The target is a DUF1364 domain-containing protein.

Target sequence: MSKSNKLRNSARGQECNIRIPSVCNFNPETTILAHVGSGAGWGGKSRDIEGSFCCSACHDAIDGRTRTPFTAIELKLWAKEGAERTREHWEQIGLIKVPA

Starting antibody Fv, numbered sequentially along each chain: VH: EVQLVQSGAEVKKPGESLKISCKGSGYTLTDRHAGWVRQMPGKGLEWMGIIYLENSITRYSPSFQGQVTISADKSISTAYLQWSSLKASDTAMYYCARQDEENVGAWFWGQGTLVTVSS VL: DIQMTQSPSSLSASVGDRVTITCRASQSISRQLNWYQQKPGKAPKLLIYAASNLQSGVPSRFSGSGSGTDFTLTISSLQPEDFATYYCQQLRDLPYTFGQGTKVEVK

A model of the two together, with the target as the first chain:
């Protein structure tokens, strides 16, 4: 199993790290690894390591599928915080190396 | 038009159990958050906890974790707040606050349920 | 927990006055702040959500501003029905804490 598959699979059963107020459904069964920001990168590994554990409701909001009173910039800030929490989790469980 | 109707006032003794309700009417309330807020006599508002009605998953304020149970029955658009053993210090007004599917960020409030616990 | 501090705790004002109430968060909450009005014996009523968005049915004399840690509710010309207690609430992180309230009283 590739490192990218391990990162994506590690989202199973995890709490949402994005946690948009009034949006987050709290349901770890819906959690996926969401690609935040532009989502662009080279290779699947690069893009996945920049992702965040994200419930289905927060994912819909970030992708613009549901309306919120929040600006795109505010949504991106929550997504970036989620990605930071997700990288902390991966470091704690040994899926990625502690950065310098 | 969304309306939230809470169950009626309660007079209880310490040690008794209680379950109060907050029923929504109007469209779309069943898939969003419901929260409970306590207001002790003469005091401000305190956030107790929140439930997502569709999946019944809850999050509690640390002060209320283990003190109350928040639950829901989405088939009748109702959220609940319950105590297994009331204390005199639970005397307060209890409000539910909910949102509908189309007004993310906006919250609607029930009329409140007065709970009086006295020996 | 994010602490919310309102100022002032109370104020006296006359009909027609411009009223300003402030709310300060112990850490940045971006724009994730609601304002409520509560009259004695009544449930709180939402006035402003996400710092500056006026709730449907709320008079335009109410406005909200701020981002980060400092927020303001303004009533441009106080009306008799505006004598009430006002609360801010942060919705950035659980628990969604309230400020202690600001009572607006007739002068």
């Amino acid at each position: 199993m590739s490192k990218s598959n391990k990162l994506r699979n590690s989202a199973r059963g995890q709490e949402c790290n994005i946690r948009i107020p009034s949006v987050c459904n709290f349901n770890p069964e819906t959690t996926i690894l969401a690609h935040v920001g532009s989502g662009a990168g080279w290779g699947g590994k690069s893009r996945d390591i920049e992702g965040s554990f994200c419930c289905s409701a927060c994912h819909d909001a970030i992708d613009g599928r549901t309306r919120t009173p929040f600006t795109a910039i505010e949504l991106k800030l929550w997504a970036k915080e989620g990605a930071e929490r997700t990288r902390e989790h991966w470091e704690q469980i040994g899926l990625i190396k502690v950065p310098a | 038009e969304v309306q939230l109707v809470q169950s009626g006032a309660e007079v209880k003794k310490p040690g008794e159990s209680l379950k109060i309700s907050c029923k929504g009417s109007g469209y779309t309330l069943t898939d969003r958050h419901a929260g409970w807020v306590r207001q002790m006599p003469g005091k401000g508002l305190e956030w107790m906890g929140i439930i997502y009605l569709e999946n019944s998953i809850t999050r509690y304020s640390p002060s209320f974790q283990g003190q109350v149970t928040i639950s829901a029955d989405k088939s009748i658009s109702t959220a609940y707040l319950q105590w297994s053993s009331l204390k005199a210090s639970d005397t307060a007004m209890y409000y539910c606050a909910r949102q509908d599917e189309e007004n993310v960020g906006a919250w609607f409030w029930g009329q409140g349920t007065l709970v009086t616990v006295s020996s | 927990d994010i602490q919310m501090t309102q100022s002032p705790s109370s104020l006296s004002a006359s009909v027609g006055d411009r009223v300003t109430i402030t709310c300060r968060a112990s850490q940045s909450i971006s724009r994730q702040l609601n304002w409520y009005q509560q009259k004695p014996g009544k449930a709180p009523k939402l006035l402003i959500y996400a710092a500056s968005n006026l709730q449907s049915g709320v008079p335009s004399r109410f406005s909200g501003s701020g981002s980060g840690t400092d927020f303001t509710l303004t009533i441009s010309s106080l009306q008799p029905e505006d004598f009430a207690t006002y609360y801010c609430q942060q919705l950035r992180d659980l628990p969604y804490t309230f400020g202690q309230g600001t009572k607006v009283e007739v002068k």

All structures here are generated by a model, and the effects on binding are predictions drawn from those interfaces, not measurements.

## Trial 1: heavy 53, light 32

The changes are heavy Leu53→Ile in CDR-H2 and light Gln32→Ile in CDR-L1. Leu53 has no steady target contact, while Gln32 rests against target Trp78. The variant is predicted to bind better and becomes the running best.

Light Ile32 keeps Trp78 and also reaches target Pro21 and Phe70, a nonpolar patch that probably suits a branched hydrocarbon better than an amide. Heavy Ile53 still makes no steady contact, so Ile32 is the likelier contributor, though neither is tested alone.

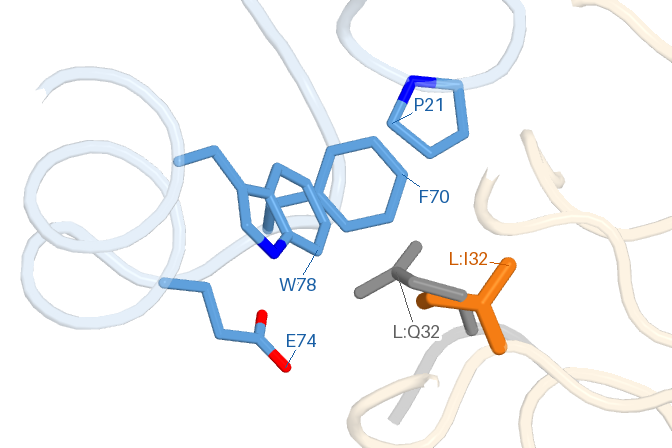
Light Gln32→Ile beside target Pro21, Phe70, Glu74 and Trp78, with the old side chain gray, the new one orange and target residues blue. Only one of the repeated predictions is pictured each time, with dashes for its possible hydrogen bonds; the discussion ignores those that don't recur across predictions.

## Trial 2: heavy 59, light 91 and 92

This trial combines heavy Arg59→Leu with light Leu91→Phe and Arg92→Leu. Arg59 forms a salt bridge with target Glu15 and contacts Phe26. In CDR-L3, Leu91 grazes target Pro21, while Arg92 pairs with Glu81, lies against Trp78 and hydrogen-bonds to the Arg19 backbone.

Predicted binding is much weaker, and the changes are dropped. The model finds no reliable placement for the antibody. Leucine cannot replace either arginine's charge pairing, a plausible cause.

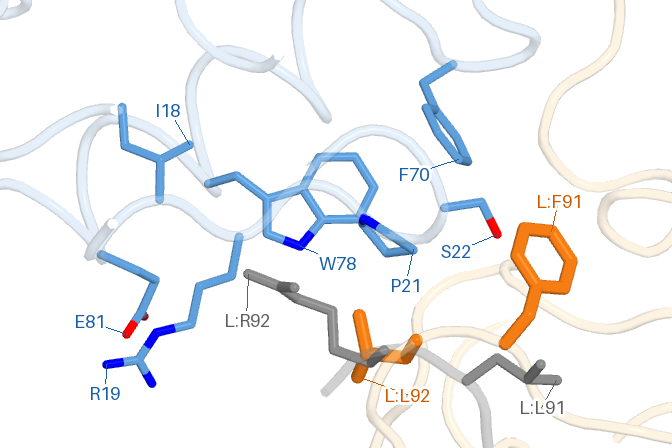
Light Arg92→Leu and Leu91→Phe near target Arg19, Pro21, Trp78 and Glu81.

## Trial 3: heavy 33, light 93

Heavy His33→Phe comes with light Asp93→Ile. His33, in CDR-H1, touches target Ser22, Val23 and Phe26 and hydrogen-bonds to the Cys24 backbone. Asp93 forms a salt bridge with target Arg19.

The pair is predicted to diminish binding sharply and is discarded. No dependable complex emerges, perhaps because both replacements remove the polar groups those bonds need.

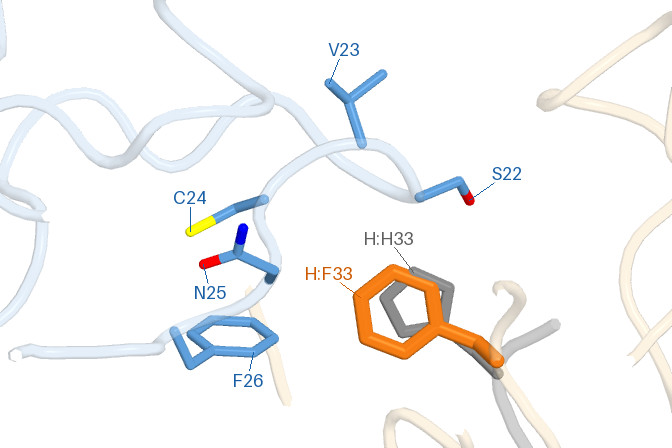
Heavy His33→Phe beside the target stretch from Ser22 to Phe26.

## Trial 4: heavy 50, 57 and 104

The changes are heavy Ile50→Trp, Ile57→Leu and Val104→Thr. Both isoleucines lie against target Phe26, and Ile57 also meets Asn27. Val104, in CDR-H3, contacts target Ser22, Pro69 and Phe70, and its backbone hydrogen-bonds to Ser22.

This variant is predicted to bind far worse, so the running best stands. Its position on the target is uncertain. Tryptophan may crowd Phe26, and threonine brings a hydroxyl to a largely nonpolar spot, but the effects cannot be separated.

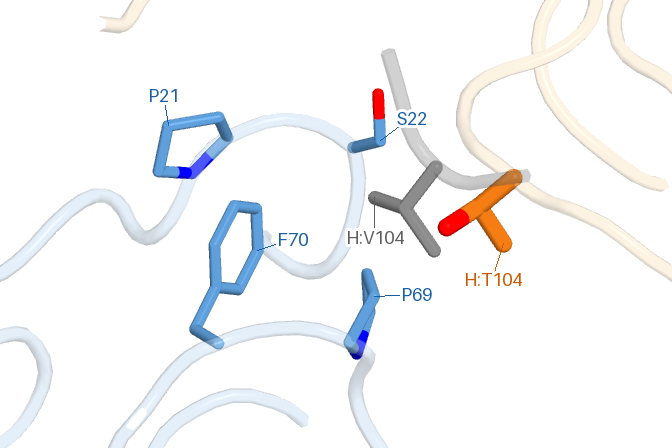
Heavy Val104→Thr, overlaid on the earlier pose, with target Pro21, Ser22, Pro69 and Phe70.

## Trial 5: heavy 50 and 52

Heavy Ile50→Phe and Tyr52→Ile both alter CDR-H2. Ile50 touches target Phe26, and Tyr52 touches Asn25 and Phe26.

Predicted binding falls steeply, and neither change is kept. The model cannot settle on a complex. As in trial 4, an aromatic ring at heavy 50 may be too bulky, though Ile52 could also be responsible.

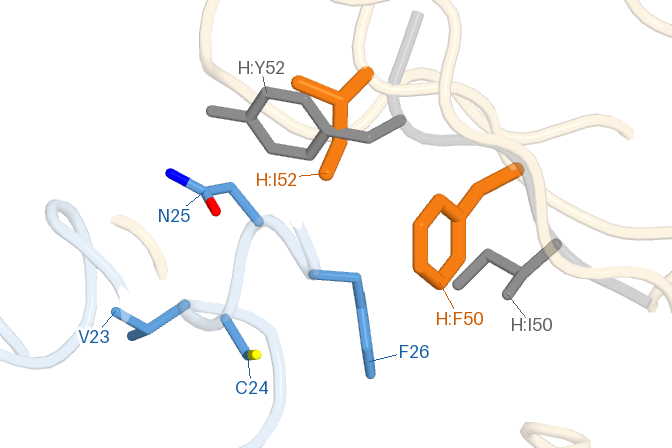
Heavy Tyr52→Ile and Ile50→Phe near target Val23, Cys24, Asn25 and Phe26.

## Trial 6: heavy 105, light 30 and 96

Heavy Gly105→Leu joins light Ser30→Glu and Tyr96→Trp. Gly105 has no steady contact, Ser30 hydrogen-bonds to target Trp78, and Tyr96 only brushes target Ser22. Together the changes are predicted to boost binding, and all enter the running best.

Heavy Leu105 now covers target Pro69 and Phe70, light Trp96 sits against Ser22, and light Glu30 reaches Leu77. The added packing may outweigh Glu30's closeness to the like-charged target Glu81. It also appears to offset losses elsewhere: heavy Tyr52 leaves Phe26, heavy Arg59 loses its bond to the Phe26 backbone, and heavy Gln99 no longer presses against Ser22.

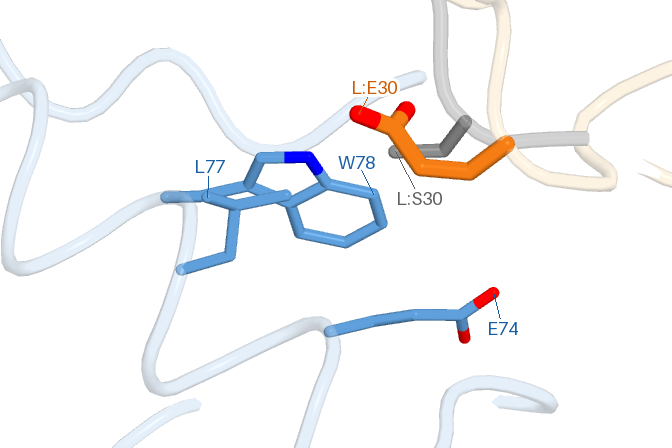
Light Ser30→Glu beside target Glu74, Leu77 and Trp78.

## Trial 7: heavy 59, light 92

The changes are heavy Arg59→Tyr and light Arg92→Lys. The arginines form salt bridges with target Glu15 and Glu81 and lean on Phe26 and Trp78, respectively.

The variant is predicted to bind much worse and is set aside. No trustworthy binding mode appears. Tyrosine gives up the charge facing Glu15, while lysine keeps its charge but lacks arginine's flat guanidinium group. Either loss could matter.

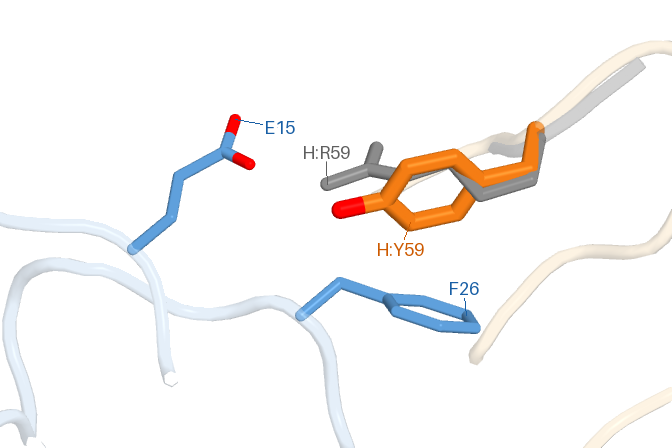
Heavy Arg59→Tyr, overlaid on the earlier pose, with target Glu15 and Phe26.

## Trial 8: heavy 104, light 32

Heavy Val104→Leu is paired with light Ile32→Leu. Val104 nestles among target Ser22, Val23, Pro69 and Phe70, and Ile32 among Pro21, Phe70 and Trp78. Predicted binding is weaker, leaving the running best unchanged.

Heavy Leu104 now meets target Arg19, and light Leu32 only skims Cys24, Asn25 and Phe26. Such different partners suggest that the antibody has shifted, possibly because the original fit depends on side chains branched close to the backbone.

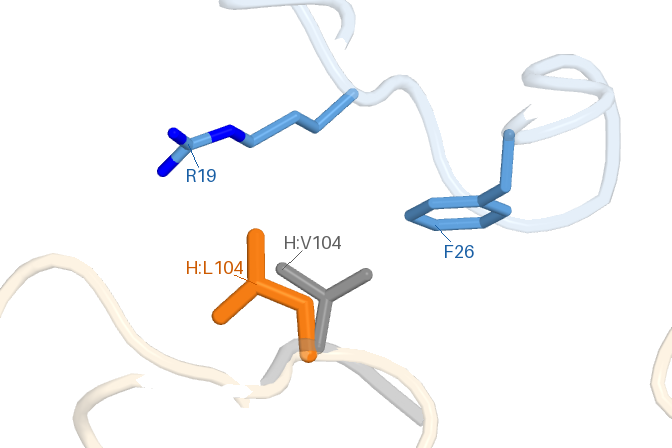
Heavy Val104→Leu with target Arg19 and Phe26, the old binder overlaid on the new pose.

## Trial 9: heavy 50 and 104, light 31

This trial makes heavy Ile50→Val, heavy Val104→Ala and light Arg31→Pro. Ile50 touches target Phe26, and Val104 lies between the Ser22 and Pro69 loops. Arg31 forms a salt bridge with target Glu74 and hydrogen-bonds to the Pro69 backbone.

The set is predicted to diminish binding greatly and is not carried forward. The modelled placement is unreliable. The smaller heavy side chains probably leave gaps, and proline cannot supply the arginine's polar bonds.

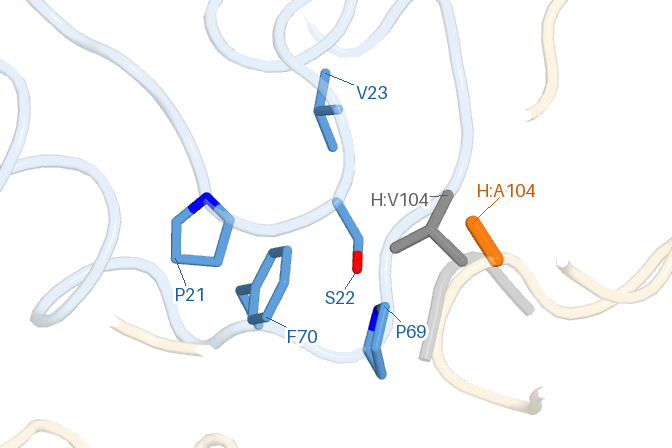
Heavy Val104→Ala, overlaid on the earlier pose, with target Ser22, Val23, Pro69 and Phe70.

## Trial 10: light 32 and 49

Light Ile32→Leu returns, now with light Tyr49→Thr. Ile32 contacts target Pro21, Phe70 and Trp78, while framework Tyr49 grazes Pro69. The variant is predicted to bind worse, and both changes are dropped.

Leu32 keeps isoleucine's partners, and Thr49 has no steady contact. These small differences do not clearly explain the result. They do suggest that Leu32 alone does not account for the shift in trial 8.

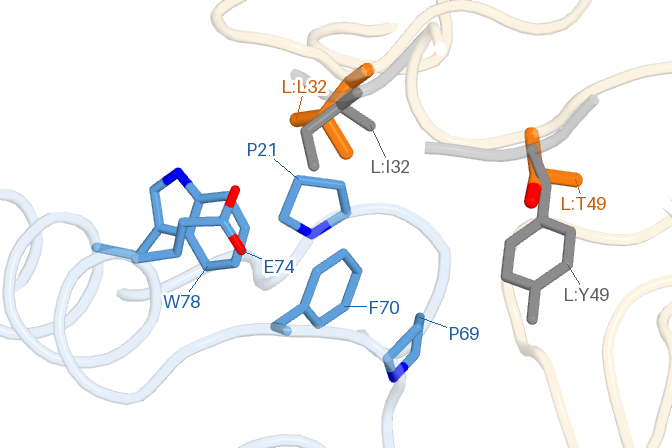
Light Ile32→Leu and Tyr49→Thr near target Pro21, Pro69, Phe70 and Trp78.

## Trial 11: heavy 100 and 107

Heavy Asp100→Val and Trp107→Tyr both fall in CDR-H3. Asp100 has no steady target contact, and Trp107 just brushes target Ser22.

Predicted binding is far weaker, so the running best stays. The model yields no convincing complex, which the direct contacts do not explain. These residues might help hold the loop in shape.

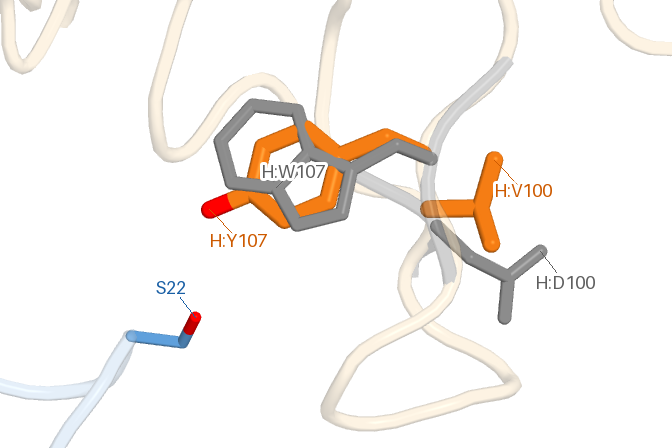
Heavy Trp107→Tyr and Asp100→Val, overlaid on the earlier pose, with target Ser22.

## Trial 12: heavy 55, light 92

The changes are heavy Asn55→Glu and light Arg92→Tyr. Asn55 hydrogen-bonds to the backbone of target Asn25, and Arg92 engages Trp78 and Glu81. The pair is predicted to diminish binding and is not kept.

Heavy Glu55 merely grazes target Asn27, and light Tyr92 grazes Pro21. Heavy His33 also loses its Val23 contact and its bond to the Ser22 backbone. Heavy Arg59 regains its bond to the Phe26 backbone, but that seems too little to compensate.

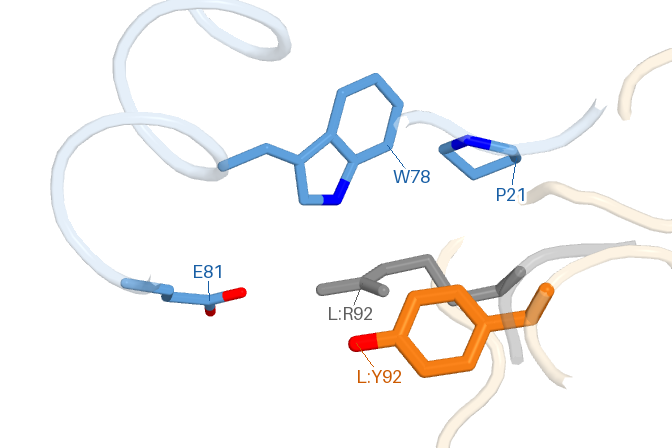
Light Arg92→Tyr near target Pro21, Trp78 and Glu81.

## Trial 13: heavy 57, light 92

Heavy Ile57→Leu accompanies light Arg92→Tyr. Ile57 rests on target Phe26 and Asn27, while Arg92 lies against Trp78 and pairs with Glu81. The variant is predicted to bind much worse and is discarded.

Heavy Leu57 retains its partners, but light Tyr92 only skims target Pro21 and Trp78, and heavy His33 again loses Val23. The missing salt bridge is a likely factor, though the contacts do not explain why the drop exceeds that of trial 12.

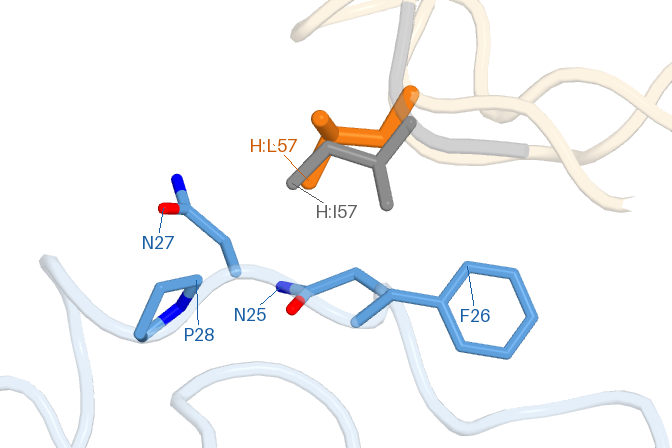
Heavy Ile57→Leu beside target Asn25, Phe26, Asn27 and Pro28.

## Trial 14: heavy 57, light 32

Here heavy Ile57→Leu comes with light Ile32→Phe. Ile57 touches target Phe26 and Asn27, and Ile32 touches Pro21, Phe70 and Trp78.

Predicted binding is much weaker, and the running best is retained. The antibody cannot be placed with confidence. A ring may overfill the space at light 32, but Leu57 appears only in variants that fare much worse and may share the blame.

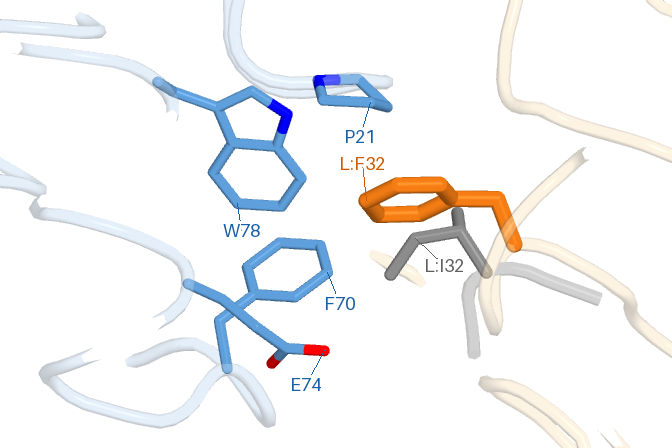
Light Ile32→Phe beside target Pro21, Phe70, Glu74 and Trp78.

## Trial 15: heavy 28 and 52

The changes are heavy Thr28→Ser in CDR-H1 and heavy Tyr52→Asn. Thr28 has no steady contact, and Tyr52 now touches only target Asn25. This variant is predicted to bind better and becomes the running best.

Heavy Asn52 keeps the Asn25 contact, and heavy Ser28 makes no steady one. A small amide may suit this polar neighbor, but the contacts do not establish a cause.

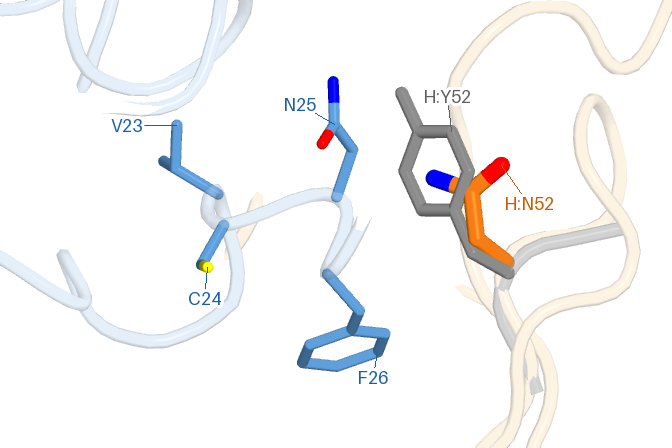
Heavy Tyr52→Asn beside target Val23, Cys24, Asn25 and Phe26.

## What the target favors

The best design overall carries the changes from trials 1, 6 and 15. It is predicted to bind far better than the starting antibody, and its interface is modelled with confidence.

Final sequence: VH: EVQLVQSGAEVKKPGESLKISCKGSGYSLTDRHAGWVRQMPGKGLEWMGIINIENSITRYSPSFQGQVTISADKSISTAYLQWSSLKASDTAMYYCARQDEENVLAWFWGQGTLVTVSS VL: DIQMTQSPSSLSASVGDRVTITCRASQSIERILNWYQQKPGKAPKLLIYAASNLQSGVPSRFSGSGSGTDFTLTISSLQPEDFATYYCQQLRDLPWTFGQGTKVEVK

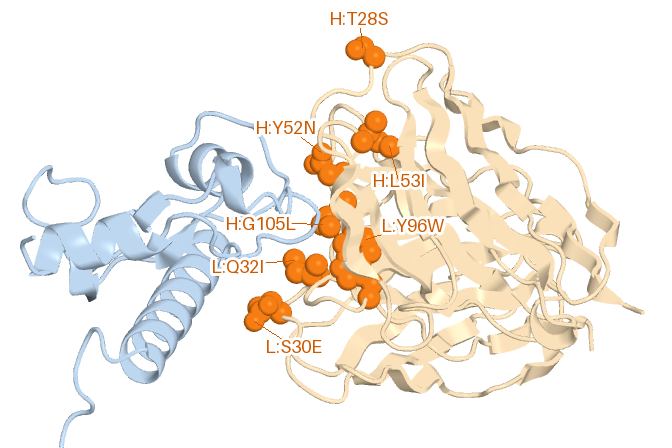
The final complex, with the target pale blue, the binder pale orange and side chains that differ from the start as orange spheres.

The predictions favor nonpolar side chains of closely matched size at two patches. Target Phe26 is surrounded by heavy Ile50 and Ile57 and light Leu94. The surface spanning target Pro21, Pro69, Phe70 and Trp78 takes light Ile32 and heavy Val104 and Leu105.

Along the target loop from Ser22 to Asn25, they favor hydrogen bonds to the backbone from heavy His33, Asn55 and Gln99, with heavy Asn52 and light Trp96 alongside. They also favor complementary charges: heavy Arg59 with target Glu15, light Arg31 and Arg92 with the helical Glu74 and Glu81, and, in the final model, heavy Glu102 with Arg67.

The predictions argue against replacing those arginines or heavy His33, placing aromatic rings at heavy 50 or light 32, and swapping heavy Ile57, heavy Val104 or light Ile32 even for close relatives. Caution also applies to heavy Asp100 and Trp107, despite their scant contact. Every trial combines changes, so each preference for a single position remains an inference.